Computed effects of sequence changes in a nanobody directed at a bacterial VOC family protein

Target, VOC family protein (bacterial; possibly one domain of a longer protein): MHDRMEQIIGDYRGFFAAQLEDLWDAGFGISPMPVSHLAYRTATWEEYLKTRTALEALAVANVENVWRGRPISKILLKEPLKLDADHETSLIELIPPVHLFDYPMGLEHVGFVVGKGFADFCDIHKHLFSYAQDMGPHCQPHLVVFRSGYTVKFYERSLHDVVVREGRTFDGFYHAPWQEAV

Starting nanobody, 125 residues: QVQLVESGGGVVQPGRSLRLSCAASGSDDEIYEEGWYRQAPGKQRELVASIFTTQNQTNYADSVKGRFTISRDNSKNTMYLQMNSLKPEDTAVYYCYALVGDPEEEEDPDFRGYWGQGTQVTVSS

Predicted structure:
């Protein structure tokens, strides 16, 4: 799995280490904290489809949903990716255009899981967060935005758990109906 | 349940020092992170200093770097903020906080935040 994943998404271990370093430099040390997912942004719809096909070959499921005018994949891998000694994830979020900000393409953010203490965690770390998203009653992550354009997101629940709580299941490959906007 | 009690605030002249203490009691739960915020009248709360106990990482606001030092005495379960070279701009209510949690590799860690009631620091020019 490791070599095939690096061929598709690049040096994900190096990416994860860089995300931790950015948080450390911003005054926040994370270890250990569960990882919800890695997010991968594609520059074009054609790259999205190609990358989706390649990742699905290593996966057991994909739950696509349309969010803000385009489908976003939640791809559940057959085996967890080892990010470092203390962190792993089985979930890839694959994001096609249109991107709402000037994000880097490729691996772009890690999602961390905070758990039941999310409100207290966010209050204590208010100085780190640029803003919060509201993606439904089960998905209201808080974001750190770095000067480089990379982000890190903090979730109450993993995206896997969000998908299940929204009434979907990771039991196959579901592609949302979608037509590329002009 | 964790209880946090601040002490050591007061009125001092510019250039003097104070040491704030924050004593934690009430539970054997592990402290993941602790630190100090301050809030001056009419301003937003700002982070002053923090320490992550498992990694012993310390962080400081730019306005206090080189003047303030955060430290911990594990035998007393007490955190300190040594504040040197105090300025009128340091006048605020200082609040200690603790984030208590299980720092294991689990899908849903159970963090809980606690705040002290605050201690006034006044630097009178």

All structures and binding outcomes described here were computed, not measured. Residues were numbered sequentially along each chain as shown, not by an antibody numbering scheme. Each design was compared with the best one so far, called the baseline.

The site on the target combined two helical stretches (Glu21 to Ala26 and Asp120 to Leu128) with nearby loops (Gly27 to Met33 and Val114 to Gly117). It offered nonpolar and aromatic surface at Trp24, Phe28, Met33, Phe121 and Ile124, acidic groups at Asp120 and Asp123, a basic group at Lys116, and exposed backbone around Gly27 and Gly29. In the starting model, the nanobody's CDR1 and CDR2 faced the Trp24 to Pro32 region, while CDR3 lay across Val114 to Ile124.

1. Design 1 combined two CDR2 changes, Gln57 to Phe and Asn59 to Leu. In the baseline, Gln57 packed against target Trp24, and the Asn59 side chain hydrogen-bonded to the backbone of target Gly27. The pair was predicted to impair binding severely, and the model gave no reliable placement for either new side chain. Leucine cannot replace the hydrogen bond of Asn59, which may have contributed, but the two changes were not separated. The baseline stayed as it was.

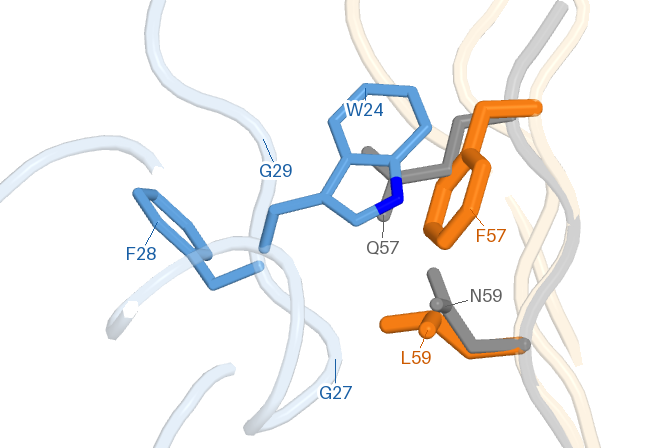
Close-up of Gln57 to Phe and Asn59 to Leu near target Trp24, Gly27, Phe28 and Gly29, with the old side chains in gray, the new ones in orange, the target in blue, and the variant laid onto the earlier design's pose. Here and below, any dashes link polar atoms that lie close in one sampled model; the text counts only contacts that most of the models share.

2. Design 2 made one CDR2 change, Phe52 to Leu. Phe52 had packed against target Phe28 and Gly29. Computed binding went down sharply, again without a trustworthy pose. Leucine is nonpolar but has no aromatic ring, so the likely loss was the ring's flat contact surface beside Phe28. The change was not kept.

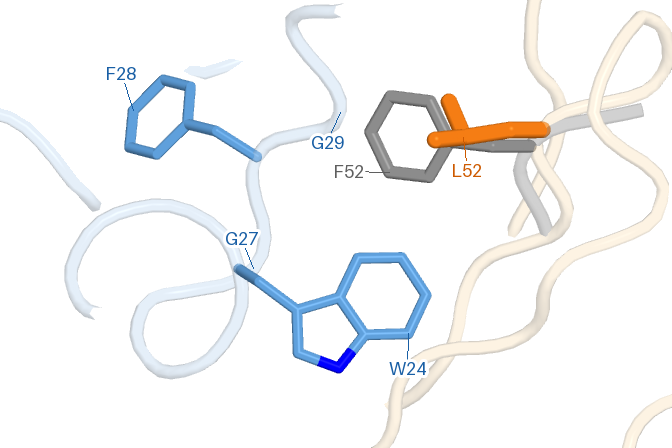
Close-up of Phe52 to Leu with target Trp24, Gly27, Phe28 and Gly29.

3. Design 3 paired Tyr32 to Asp in CDR1 with Phe111 to Tyr in CDR3. The Tyr32 side chain had hydrogen-bonded to the backbone of target Gly29; Phe111 had packed on target Met33 and Val114 while its backbone paired with that of Gly117. This design came out far behind in the prediction, and its interface could not be modelled with confidence. Aspartate lacks the aromatic ring of Tyr32, one plausible cause, though the share of each change is unknown. The baseline was retained.

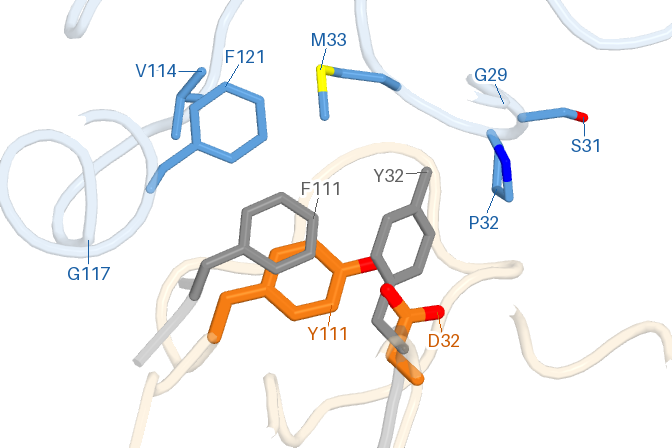
Close-up of Tyr32 to Asp and Phe111 to Tyr, laid onto the earlier design's pose, with target residues including Gly29, Pro32, Met33, Val114 and Gly117.

4. Design 4 joined Gln57 to Arg in CDR2 with Pro109 to Leu in CDR3. Gln57 had packed on target Trp24, and Pro109 on target Pro34 and Val114. Predicted binding was improved, and both changes were carried forward. Arg57 now packed on both Trp24 and Ile30, and Leu109 on Met33. Elsewhere, Phe52 gained contact with Trp24 and Leu47 with Leu128, while Arg45 exchanged its hydrogen bond to the Asp123 backbone for packing on His127. The longer arginine side chain may explain the added reach to Ile30, but the gain belongs to the pair.

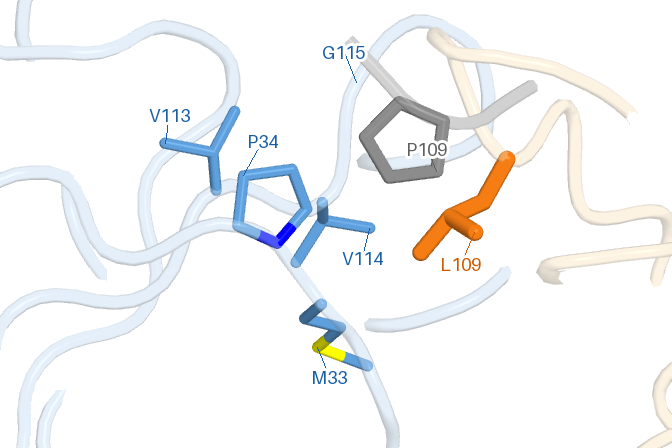
Close-up of Pro109 to Leu with target Met33, Pro34, Val113, Val114 and Gly115.

5. Design 5 made three CDR3 changes: Val100 to Arg, Gly101 to Arg and Asp110 to Glu. Val100 and Gly101 had no steady contact with the target, and Asp110 only grazed Lys116 and Gly117. The modelled interaction got stronger, and the trio entered the baseline. Glu110 packed on Lys116, and the backbone of Phe111 now paired with that of Lys116. Arg100 stayed clear of the target, Arg101 made only slight contact with Pro32 and Val114, and Leu109 lost its packing on Met33. A longer acidic side chain beside a lysine is a reasonable explanation, but no single change was isolated.

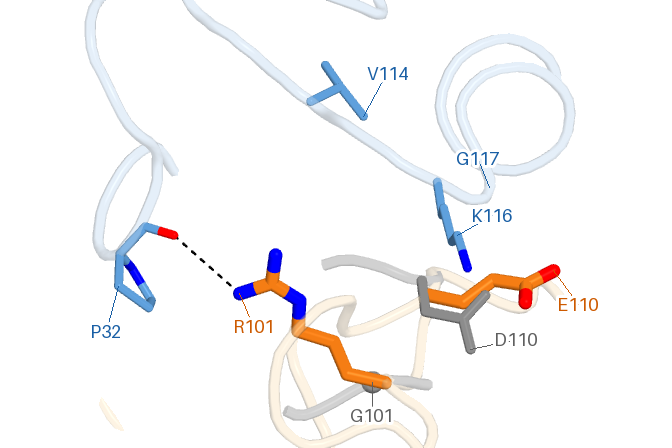
Close-up of Gly101 to Arg and Asp110 to Glu with target Pro32, Val114, Lys116 and Gly117.

6. Design 6 changed Glu33 to Ile in CDR1. Glu33 had packed on target His125 and hydrogen-bonded to it. The change was predicted to impair binding severely and was dropped. Ile33 made only marginal contact with Gly27, Phe28 and Gly29, although Tyr32 gained packing on Ile30 and Pro32. Isoleucine cannot form the hydrogen bond to His125, the likeliest reason for the drop.

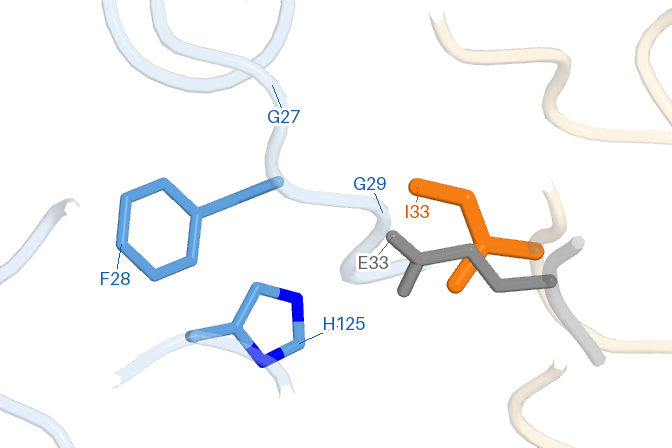
Close-up of Glu33 to Ile with target Gly27, Phe28, Gly29 and His125.

7. Design 7 changed Glu104 to Asp in CDR3. Glu104 had made no steady contact with the target. The new design came out ahead in the prediction and became the baseline. Asp104 formed a salt bridge with target Lys116. Both residues carry a negative charge, so the difference probably lay in side-chain length rather than charge.

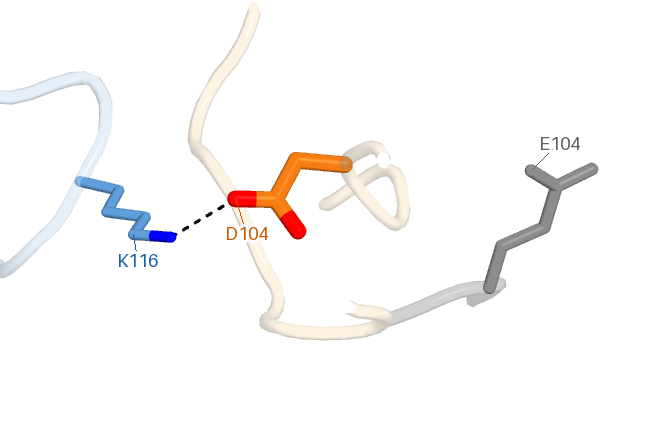
Close-up of Glu104 to Asp with target Lys116, the old binder laid onto the new pose.

8. Design 8 combined Tyr32 to Asp and Glu33 to Leu in CDR1 with Arg112 to Tyr in CDR3. Tyr32 had packed on target Gly29 and hydrogen-bonded to its backbone, Glu33 had hydrogen-bonded to His125, and Arg112 had lightly touched Asp120. Computed binding fell by a large margin, with no dependable pose. Leucine, like isoleucine at this position, cannot hydrogen-bond to His125, which may account for part of the loss. None of the three changes was kept.

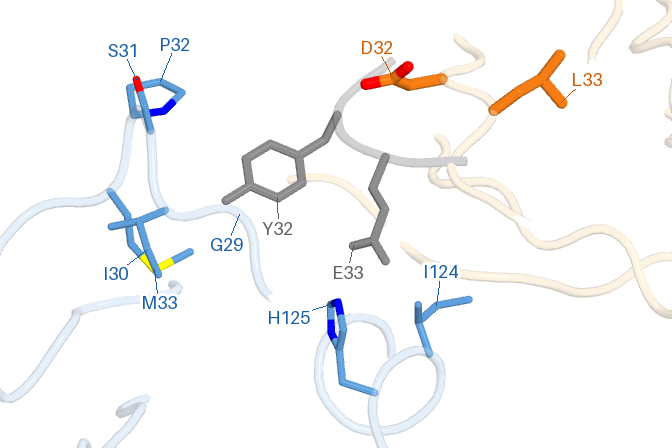
Close-up of Tyr32 to Asp and Glu33 to Leu, laid onto the earlier design's pose, with target residues including Gly29, Pro32, Ile124 and His125.

9. Design 9 changed Phe111 to Gln in CDR3. By this stage Phe111 packed on target Met33, Val114, Gly117 and Phe121, and its backbone paired with that of Lys116. Predicted binding was greatly reduced, and the new residue could not be placed reliably. A polar side chain is poorly suited to this largely nonpolar surface, the probable cause. Phe111 remained in the baseline.

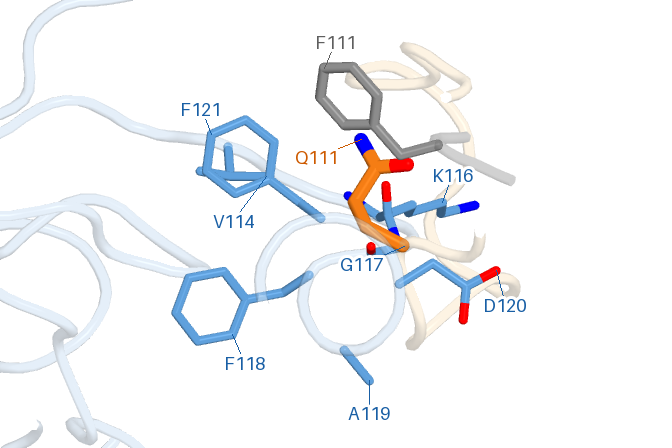
Close-up of Phe111 to Gln, laid onto the earlier design's pose, with target residues including Val114, Lys116, Gly117 and Phe121.

10. Design 10 joined Tyr32 to Asn, Phe52 to His and Asp104 to Glu. These residues had respectively held the Gly29 backbone, packed on Trp24, Phe28 and Gly29, and formed the salt bridge with Lys116. The modelled interaction became much weaker, and the baseline was unchanged. Asn32 and Glu104 had no steady target contact. His52 hydrogen-bonded to the Gly29 backbone and packed on Gly29 and Ile30, but no longer on Trp24 or Phe28. Loss of contact at all three positions fits the result without ranking their importance.

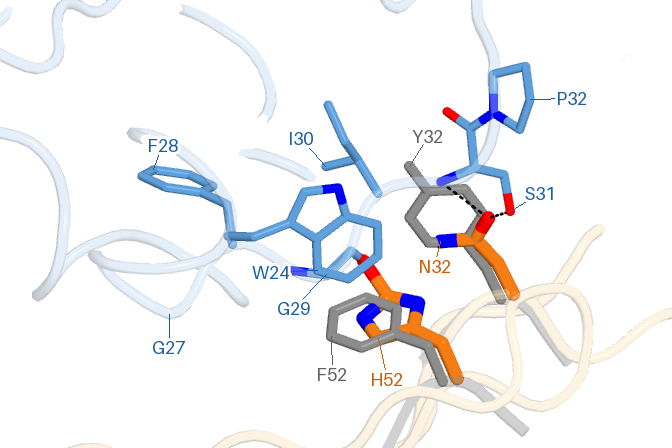
Close-up of Tyr32 to Asn and Phe52 to His with target residues including Trp24, Phe28, Gly29 and Ile30.

11. Design 11 combined Phe52 to Val, Arg101 to Ile and Arg112 to Trp. Phe52 had packed on target Trp24, Phe28 and Gly29; Arg101 had no steady contact, and Arg112 only brushed Asp120. The combination fell far behind in the prediction and was set aside. Val52 made only slight contact with Gly27 and Gly29, while Trp112 touched Asp120 as lightly as arginine had. Asp104 and Asp108 also lost their salt bridges with Lys116. Valine's small, non-aromatic side chain probably contributed, but the changes were not tested apart.

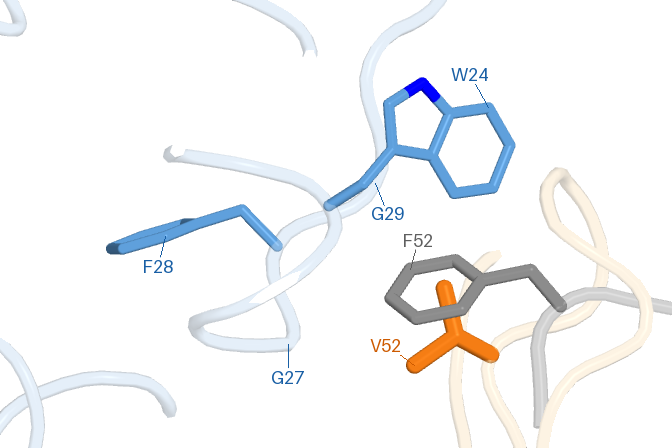
Close-up of Phe52 to Val with target Trp24, Gly27, Phe28 and Gly29.

12. Design 12 brought together Asn59 to Arg in CDR2 with Leu99 to His and Leu109 to Ala in CDR3. Asn59 had only light contact with the Trp24 to Gly27 stretch, Leu99 packed on target Phe121 and Ile124, and Leu109 skimmed Lys116. Binding was predicted to be severely impaired, and no convincing pose emerged. Replacing nonpolar Leu99 with a more polar histidine is one plausible contributor. The baseline was kept.

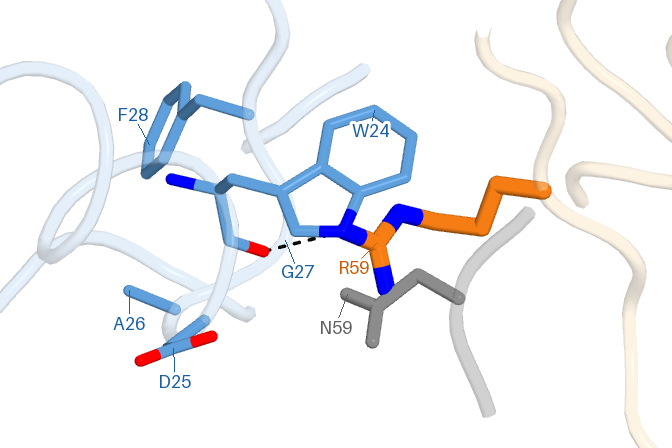
Close-up of Asn59 to Arg with target Trp24, Asp25, Ala26, Gly27 and Phe28.

13. Design 13 changed Gly113 to His in CDR3. The backbone of Gly113 had hydrogen-bonded to target Asp120. Computed binding went down heavily, and glycine was retained. Yet His113 kept that backbone bond, packed on Asp120, Asp123 and Ile124, and hydrogen-bonded to Asp123. Meanwhile, Tyr32 lost its contacts with Gly29, and Trp115 its hydrogen bond to Asp123. The added bulk may have disturbed these neighbors, although the contacts do not fully explain so large a drop.

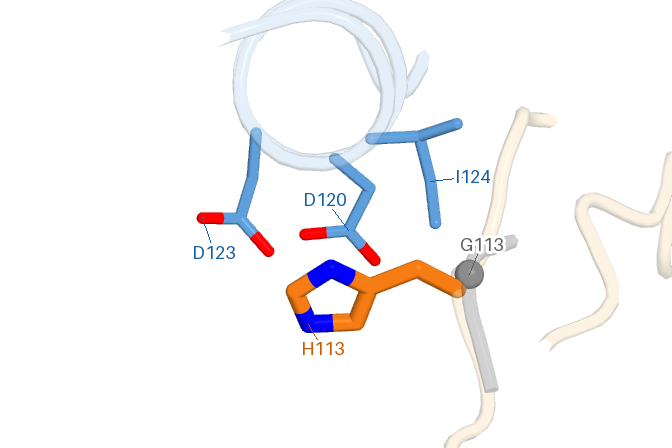
Close-up of Gly113 to His with target Asp120, Asp123 and Ile124.

14. Design 14 changed Leu99 to Tyr in CDR3. Leu99 had packed on target Phe121 and Ile124. Predicted binding was reduced, though less drastically than in many other designs, and the change was not adopted. Tyr99 touched the same two residues, but Phe52 lost its packing on Trp24, and Asp104 its salt bridge with Lys116. The larger tyrosine may have fitted less easily here.

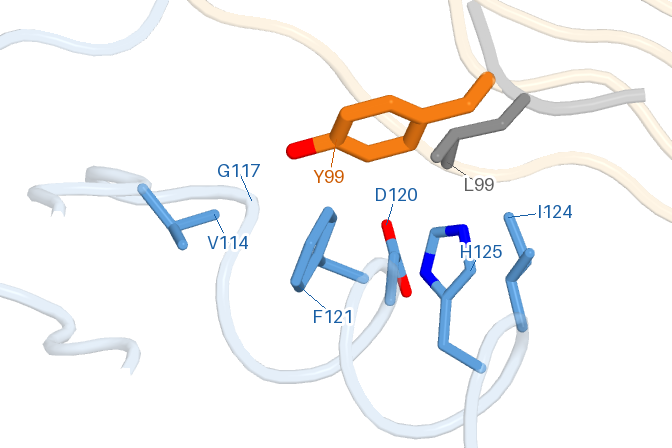
Close-up of Leu99 to Tyr with target residues including Phe121, Ile124 and His125.

15. Design 15 changed Phe52 to Tyr in CDR2. Phe52 had packed on target Trp24, Phe28 and Gly29. Predicted binding was essentially unchanged, so the baseline kept phenylalanine. Tyr52 packed on Gly27, Phe28, Gly29 and Ile30, and its side chain hydrogen-bonded to the backbone of Gly27, but Tyr32 lost its contacts with Gly29. Tyrosine preserves the aromatic ring, which probably explains why it was tolerated.

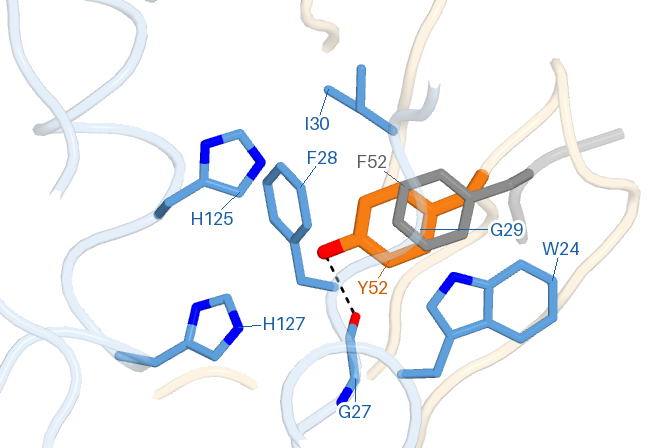
Close-up of Phe52 to Tyr with target residues including Trp24, Gly27, Phe28, Gly29 and Ile30.

16. Design 16 combined Gln55 to His in CDR2 with Glu110 to Gln and Arg112 to His in CDR3. Gln55 had packed on target Trp24, Glu110 on Lys116, and Arg112 had barely met Asp120. The outcome was a large predicted loss, and all three changes were discarded. Each new residue kept its predecessor's contacts, while Tyr32 gave up Gly29 for Ser31. Glutamine removes the negative charge facing Lys116, a possible factor, but the contacts leave most of the loss unexplained.

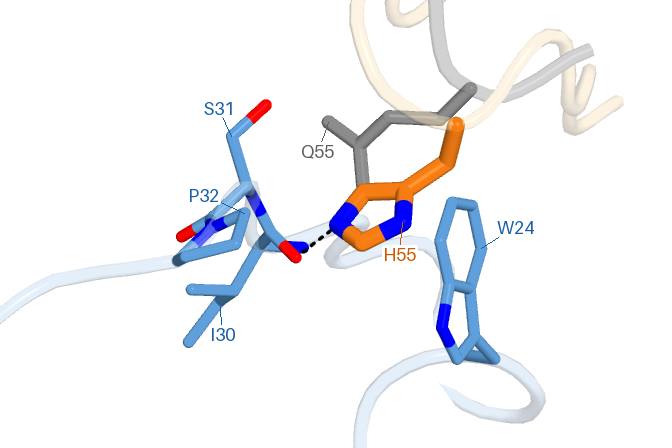
Close-up of Gln55 to His with target Trp24, Ile30, Ser31 and Pro32.

17. Design 17 paired Leu99 to Ser with Asp108 to Thr, both in CDR3. Leu99 had packed on target Phe121 and Ile124; Asp108 had packed on Lys116 and formed a salt bridge with it. The pair was predicted to weaken binding greatly and was not carried forward. Ser99 scarcely reached Ile124, and Thr108 still packed on Lys116 but without the salt bridge. Phe111 also lost its packing on Met33 and Val114. A small polar residue at 99 and an uncharged one at 108 both removed plausible sources of affinity, in proportions that remain unknown.

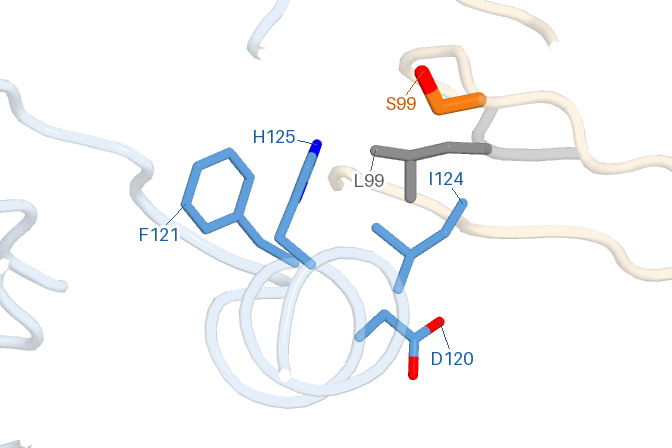
Close-up of Leu99 to Ser with target Asp120, Phe121, Ile124 and His125.

The best design overall was Design 7. It carried Gln57 to Arg, Val100 to Arg, Gly101 to Arg, Glu104 to Asp, Pro109 to Leu and Asp110 to Glu, and was predicted to bind far better than the starting nanobody.

Final nanobody: QVQLVESGGGVVQPGRSLRLSCAASGSDDEIYEEGWYRQAPGKQRELVASIFTTQNRTNYADSVKGRFTISRDNSKNTMYLQMNSLKPEDTAVYYCYALRRDPDEEEDLEFRGYWGQGTQVTVSS

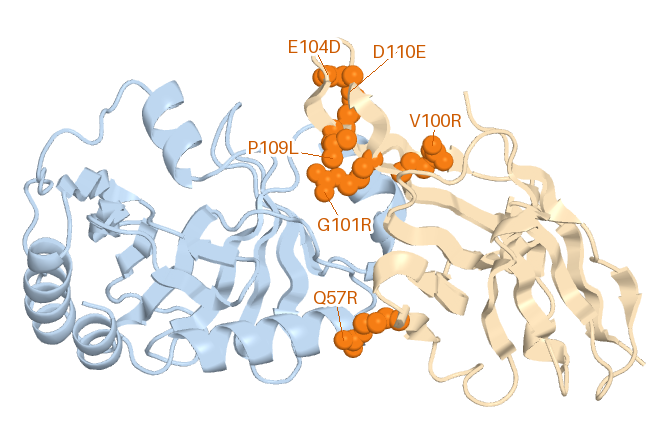
The whole final complex, with the target in pale blue, the binder in pale orange, and side chains that differ from the starting design shown as orange spheres.

What this target wants from a binder, as far as the predictions show, is a set of nonpolar contacts framed by well-placed polar and charged ones. At position 52, beside Trp24, Phe28 and Gly29, they favored phenylalanine or tyrosine; leucine alone was much worse, and valine and histidine appeared only in losing combinations. At 111, phenylalanine suited the surface around Met33, Val114 and Phe121, whereas glutamine did not. At 99, leucine was favored against Phe121 and Ile124: tyrosine was worse by itself, and serine and histidine failed in combinations.

Glu33 appeared to matter for its hydrogen bond to His125, so a nonpolar replacement is best avoided. Tyr32 is worth keeping for its contact with Gly29, though its replacements were never tested alone. Gly113 should stay small, since histidine was strongly disfavored there despite adding contacts.

Near Lys116, the predictions favored acidic side chains, most clearly aspartate at 104. Support for Glu110 and Asp108 is less direct, because changes there came with others. Arginine at 57, next to Trp24 and Ile30, was part of a favorable pair, so its own contribution remains open, as do those of Leu109, Arg100 and Arg101. Replacements of Asn59 and Arg112 occurred only in losing combinations, which is reason for caution rather than a firm rule.